User: An arginine on a helix of the acyl carrier protein from Micromonosporaceae sits between both chains of an antibody Fv. What surrounds it?

Target: MPQETSAARLRALAAEVFEVQPEEVTDRASFYEDLGVDSLQKVELVVRIERQLGVKLTDDEAAGMRDIGDAFAVLRSRGLSVGP

Starting Fv: VH: QVQLVESGGGVVRPGRSLRLSCAASGFTFSKYEMNWVRQAPGKGLEWVAYISYNSLFIYYRDSVKGRFTISRDDSKNTLYLQMNSLRTEDTAVYYCARERPIEIFGLRLADVMDVWGLGTTVTVSS VL: DIVMTQSPLSLSVTPGEPASISCRSSQSLLRILNLNYLDWYLQKPGHSPQLLIYLASNRASGVPDRFSGSGSGTEYTLKISRVEAEDVGVYYCMQNLLNPLTFGQGTKLEIK

A model of the two together, with the target as the first chain:
């Protein structure tokens, strides 16, 4: 069963994986262009999200995730509660 | 030497509460994610709860949600499981377990429960 | 929840002979970078569980090389090339892909 989460917690997770400050992970900060993330670090984030939330992302969803706002949108489309 | 020691188990009637503790030594407790796993008498292993190193991510198996609370006190190197509204099916040996990250290509892609405690027994009976 | 099914549930082996334990998952554990999120644990009599194998085929630190793991997707095998007396106990597979983490029923290994 999927669990609830929050935008703040997901930003903290992304910041940890990407080795940046949580304040840098704004909704529209591009993983590749703004945060300097490479494709393998994005893979790590996908794995952590899937494990923590009990969901599997499709290859298209994972590949199309360019910022944390995209992650929120995907999770909400699956019916998960993503609070503030 | 890395070690986890559980305590706080006992015999209680249904509906009562117990608080389990897991004392950690020999490693930097505040850097590790932790789990509780239980084993009913004569039965297999059953994961119960997880807490991340910074307490931001906490998860429970469905059968204990709303009744059990996992927490940690890093200043005391101690993991806790507060168990309320206990039921007979909660009868088990409870283990705490440390997660160690597994790096593959420099990425943390998995975590393993590499160190387990000795276990503490909880018996819930009328 | 991902259901993990082990077979056999009990196994009696002559010392020095091989042993093999199977584990099946209700959904694929193969994921990112072709990793199989399946771990094996041994619980010796009177002891807490100990990690043997992680990600299907990697031996944990200190685990003898007579233990090996294999498999992919939904089917996994733990093999012991030559069983020793210290190998007695209950072996559990566990999926490590999605919460809630789930274990197989266990396979009790005994010496004849």

Reply: The structures and outcomes here come from computation, so they are plausible but unconfirmed by measurement. Binder residues carry HC or LC for heavy or light chain, target residues have no prefix, and numbering is sequential along each chain.

That arginine, R51, forms a salt bridge with HC E99, hydrogen-bonds to LC N96 and LC N99, and rests against LC L101. Its neighbour Q52 hydrogen-bonds to HC Y50 and HC Y59. Each trial is compared with the baseline, the best design so far.

User: What do HC R108K and LC N99F do?

Reply: HC R108, in CDR-H3, pairs with E16 near the like-charged R48, while LC N99, in CDR-L3, bonds to R51. The predicted effect is neutral, so the baseline stays. Lysine loses the salt bridge and phenylalanine lies against R51. A new backbone bond between LC N96 and R51 may compensate.

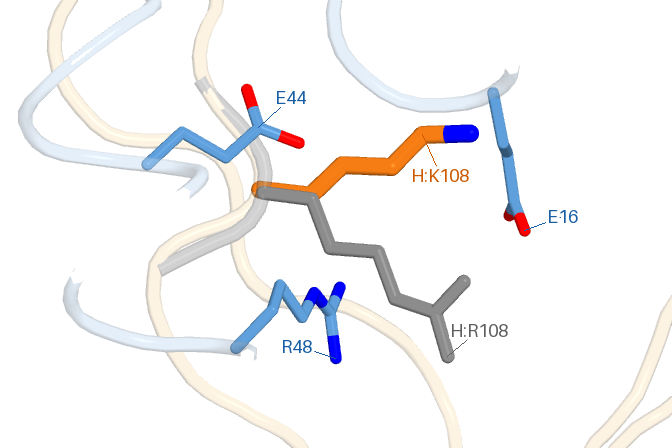
HC R108K beside E16, E44 and R48, with the old side chain gray, the new one orange and target residues blue. Dashes in these pictures mark polar contacts in a single prediction; the text goes by what most predictions agree on, which may be fewer bonds.

User: And HC Y53H with HC L107G?

Reply: The CDR-H2 tyrosine leans on E16, and the CDR-H3 leucine covers L40, Q41 and E44. This pair outperforms in silico and becomes the baseline. Histidine hydrogen-bonds to E16, while glycine only grazes L40 and E44. A compact donor may suit the carboxylate, or glycine may relax the loop; their contributions cannot be separated.

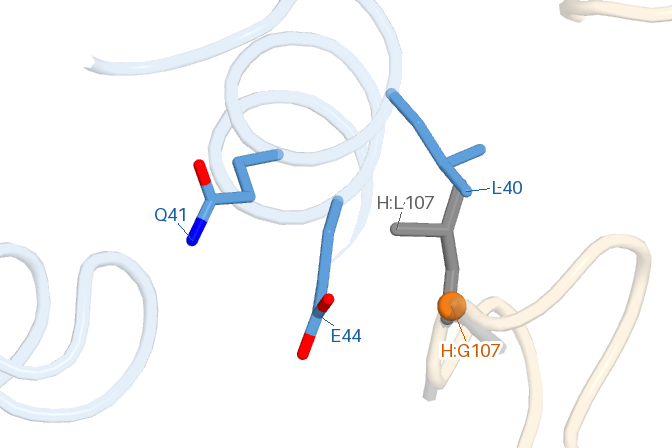
HC L107G with target L40, Q41 and E44.

User: What about LC L30T and LC Y37R in CDR-L1?

Reply: The leucine has no stable target contact, and the tyrosine just brushes V47. The design ranks about the same and is not kept. Threonine stays clear of the target, and arginine settles against V47, apparently adding little.

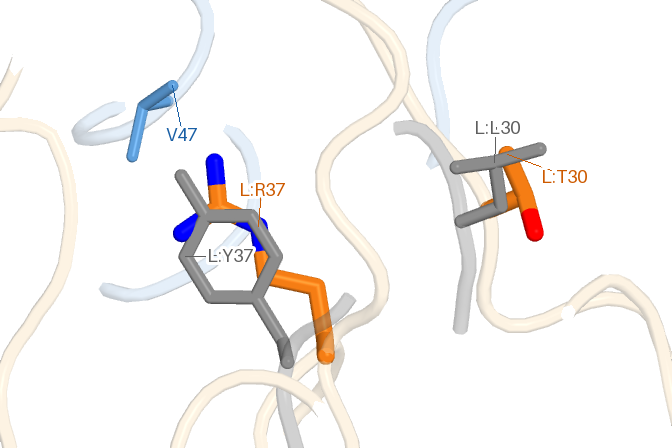
LC Y37R and LC L30T with target V47.

User: How do HC F57V and LC R31Q fare?

Reply: The CDR-H2 phenylalanine contacts R9, L13 and Q52. The CDR-L1 arginine forms salt bridges with E50 and D59 and bonds to the L57 backbone. The ranking hardly moves, and the baseline stands. Valine retains only Q52, and glutamine hydrogen-bonds to E50. A smaller hydrophobe and a neutral donor seem adequate together.

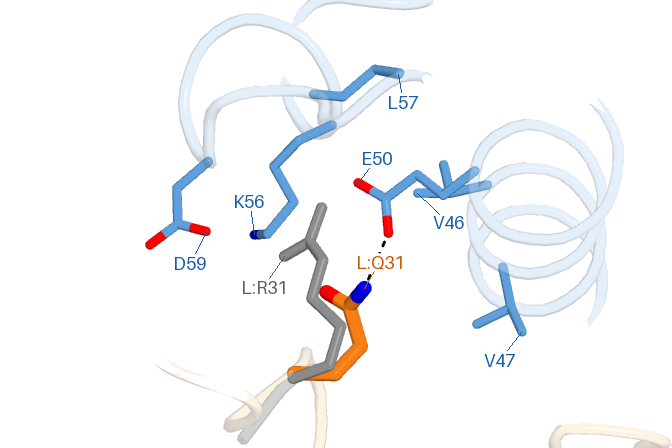
LC R31Q with target E50, K56, L57 and D59.

User: What comes of HC E103Y with LC L98I?

Reply: The CDR-H3 glutamate makes no lasting contact, and the CDR-L3 leucine touches E50 and G54. The predicted effect is positive, and both mutations carry forward. Tyrosine also stays off the target, while isoleucine touches only the loop residue G54. These contacts do not explain the gain.

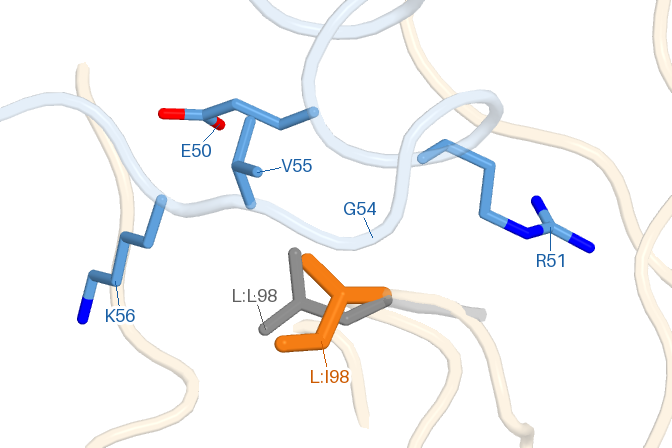
LC L98I with target E50, G54 and V55.

User: And HC S52D with LC Y37S?

Reply: The CDR-H2 serine skims Q52, as the tyrosine does V47. This variant ties with the baseline and is set aside. Neither replacement holds a target contact, though HC E33 gains a salt bridge with R48. Both positions look peripheral.

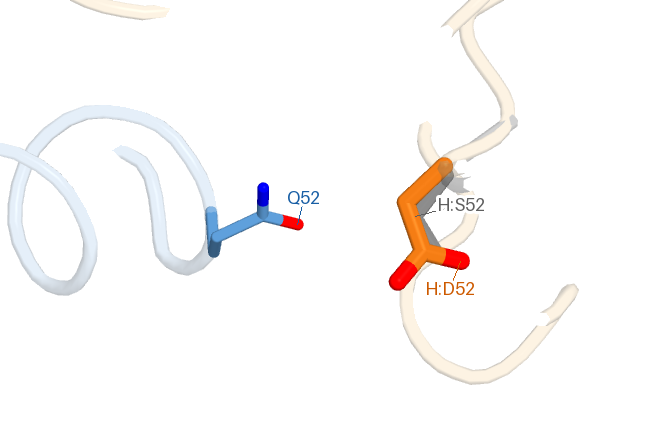
HC S52D with target Q52.

User: Suppose HC S52N comes with HC R108Q?

Reply: The serine grazes Q52, and the arginine now makes a backbone hydrogen bond with E44, still near R48. The pair ranks worse and is dropped. Asparagine remains marginal, while glutamine keeps the E44 bond and adds one to R48. Relieving repulsion looks helpful, so the contacts leave this unexplained. The positive charge may suit the acidic E16 and E44 nearby.

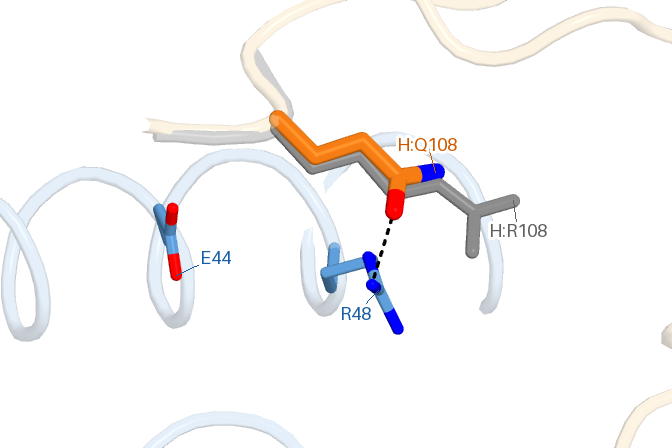
HC R108Q with target E44 and R48.

User: What happens with HC G106S and LC L101R?

Reply: The CDR-H3 glycine lightly touches L40, and the CDR-L3 leucine supports R51. The predicted effect is neutral, and neither is kept. Serine still only brushes L40, while arginine brings a like charge beside R51. New backbone bonds to R51 involving HC D111 and LC N96 may offset that repulsion.

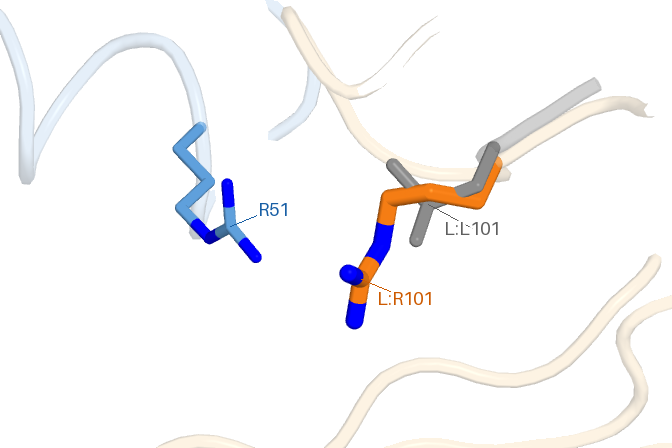
LC L101R with target R51.

User: How about HC H53Y with LC L30N?

Reply: Histidine lies against E16 and hydrogen-bonds to it, while the leucine is off the interface. The variant underperforms in silico, so both stay. Tyrosine touches E16 without the bond, and asparagine finds no partner. That points to HC position 53, although an indirect LC effect is possible.

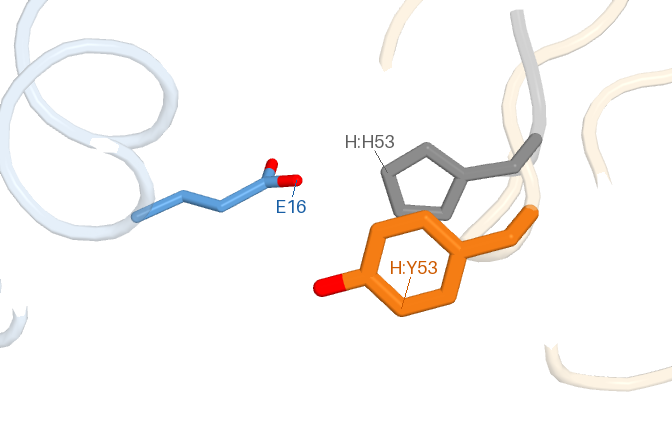
HC H53Y with target E16.

User: And HC L56Q with HC R108W?

Reply: The CDR-H2 leucine rests on R9, and the arginine has its backbone bond with E44. The predicted effect is negative, leaving the baseline in place. Glutamine scarcely reaches R9, while tryptophan keeps the bond and lies against R48. Lost R9 packing or lost positive charge could be responsible.

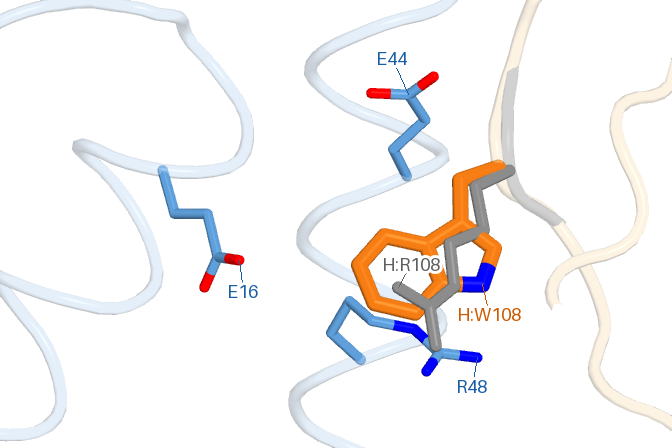
HC R108W with target E16, E44 and R48.

User: What do HC Y50F and LC L101I change?

Reply: The CDR-H2 tyrosine touches and hydrogen-bonds to Q52, and the leucine supports R51. This design ranks worse and is discarded. Phenylalanine keeps the packing but lacks the bonding hydroxyl, and isoleucine largely withdraws from R51. Either loss at the centre of the site could matter.

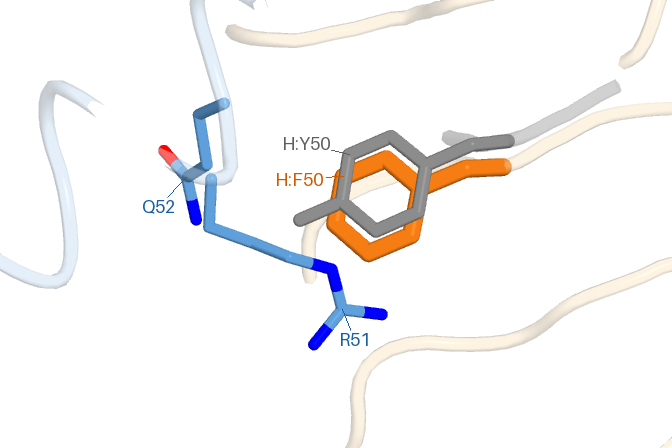
HC Y50F with target R51 and Q52.

User: What if HC H53Y accompanies HC G107P?

Reply: Histidine bonds to E16, and glycine skims L40 and E44. The pair underperforms in silico and is not adopted. Here tyrosine does hydrogen-bond to E16, so that bond alone cannot explain a preference for histidine; size may count. Proline meets L40 and E44, but HC L109 loses L40, perhaps because the loop stiffens.

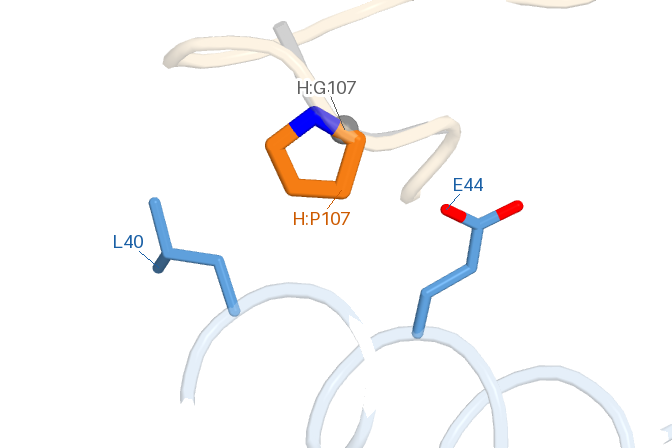
HC G107P with target L40 and E44.

User: How do LC L97W and LC P100R do in CDR-L3?

Reply: The leucine only brushes R51 and K56, and the proline has no stable contact. The design ranks far better and becomes the baseline. Tryptophan hydrogen-bonds to E50 and lies against K56, while arginine stays off the target. Elsewhere, HC D111 gains a salt bridge with R51. An indole plausibly suits this spot, offering an NH to the carboxylate and a broad face to the lysine, but replacing proline may also reshape the loop.

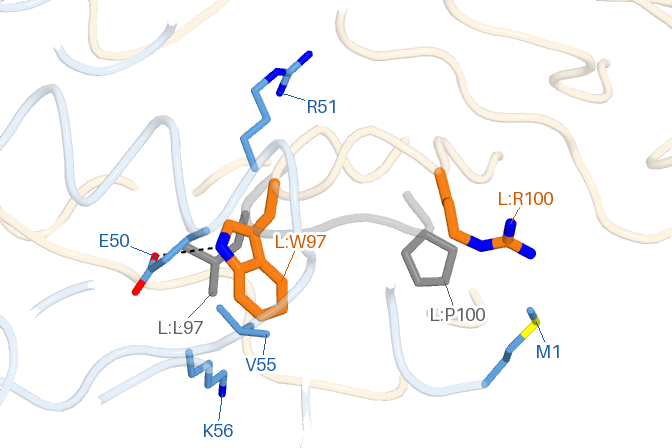
LC L97W and LC P100R with target E50, R51 and K56.

User: And HC Y50T with HC H53N?

Reply: The tyrosine bonds to Q52 and the histidine to E16. The predicted effect is strongly negative, so both remain. Threonine loses contact, asparagine hardly meets E16, and HC L56 loses its packing against R9. These shorter side chains probably cannot span the gaps.

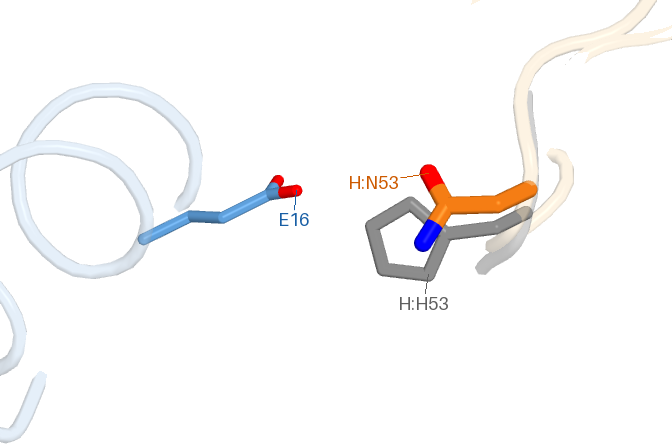
HC H53N with target E16.

User: What about HC F57E and HC E99W?

Reply: The phenylalanine covers R9, L13 and Q52, and the CDR-H3 glutamate pairs with R51. This variant underperforms heavily in silico and is dropped. The new glutamate pairs with R9 but leaves L13, and tryptophan merely grazes R51. Both salt bridges to R51 vanish, as does the HC Y50 bond to Q52, likely outweighing the new charge pair.

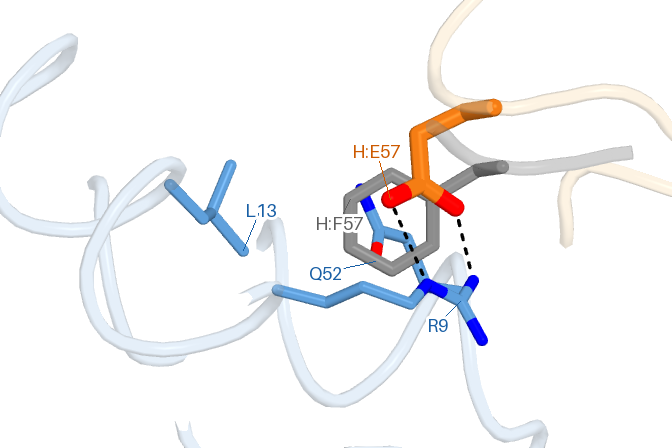
HC F57E with target R9, L13 and Q52.

User: How does HC F57Y fare with LC I98Q?

Reply: The phenylalanine has those same partners, and the isoleucine touches G54. The pair ranks far worse, and the baseline holds. Tyrosine keeps R9 and Q52 but loses L13. Glutamine still meets G54, while LC R31 loses its bond to the L57 backbone. Added polarity at either position may be costly, since losing L13 is tolerated in the valine variant.

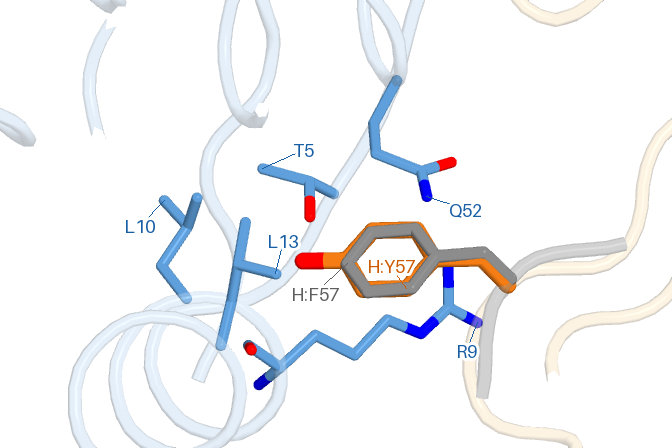
HC F57Y with target R9, L13 and Q52.

User: And HC F57N with HC R108N?

Reply: The phenylalanine spans R9, L13 and Q52, and the arginine has its E44 backbone bond near R48. The predicted effect is large and negative, so neither mutation is kept. HC N57 bonds to Q52 but abandons R9 and L13, while HC N108 keeps E44 and bonds to R48. HC Y50 loses its Q52 bond and HC D111 its R51 salt bridge, suggesting that the disturbance reaches the centre.

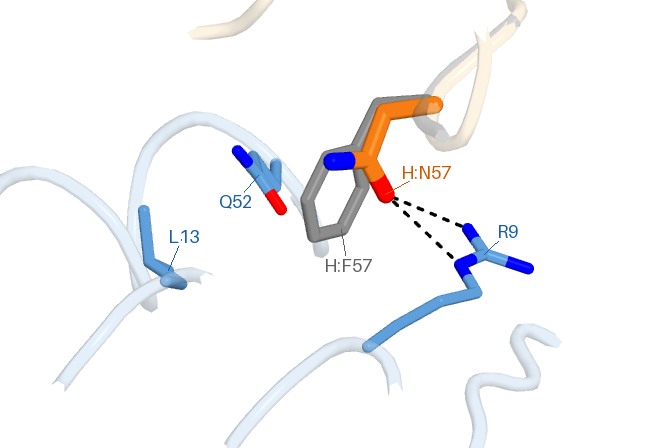
HC F57N with target R9, L13 and Q52.

User: Which design is best overall?

Reply: The one carrying HC Y53H, HC E103Y, HC L107G, LC L97W, LC L98I and LC P100R. It ranks far better than the start, and its interface is predicted with confidence.

Final Fv: VH: QVQLVESGGGVVRPGRSLRLSCAASGFTFSKYEMNWVRQAPGKGLEWVAYISHNSLFIYYRDSVKGRFTISRDDSKNTLYLQMNSLRTEDTAVYYCARERPIYIFGGRLADVMDVWGLGTTVTVSS VL: DIVMTQSPLSLSVTPGEPASISCRSSQSLLRILNLNYLDWYLQKPGHSPQLLIYLASNRASGVPDRFSGSGSGTEYTLKISRVEAEDVGVYYCMQNWINRLTFGQGTKLEIK

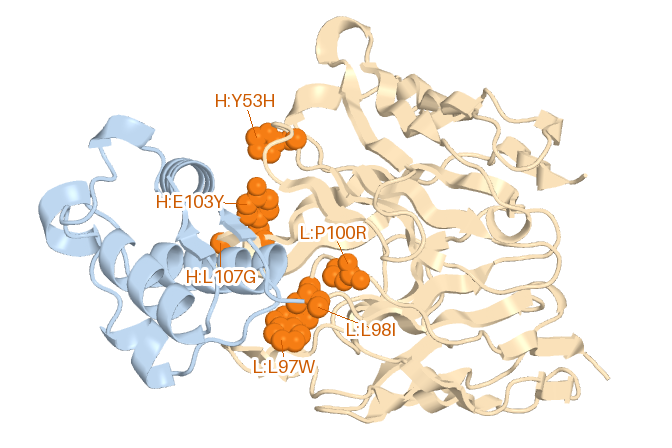
The whole final complex, with the target pale blue, the binder pale orange and side chains that differ from the start as orange spheres.

User: What does this target want from a binder?

Reply: The predictions favor surrounding R51 with carboxylates, HC E99 and HC D111, and amides, LC N96 and LC N99. Q52 suits the tyrosines HC Y50 and HC Y59, and every variant that loses the HC Y50 bond ranks worse.

Around that centre, they favor histidine at HC 53 for E16, nonpolar side chains at HC 56 and HC 57 near R9 and L13, and tryptophan at LC 97 for E50 and K56. Glycine at HC 107, a positive charge at HC 108 and a hydrophobe at LC 98 also appear suitable. Because the mutations come in pairs, each preference is an inference.

They disfavor polar replacements at HC 57, short side chains at HC 50 and HC 53, and giving up the salt bridges to R51 for new contacts at the edge.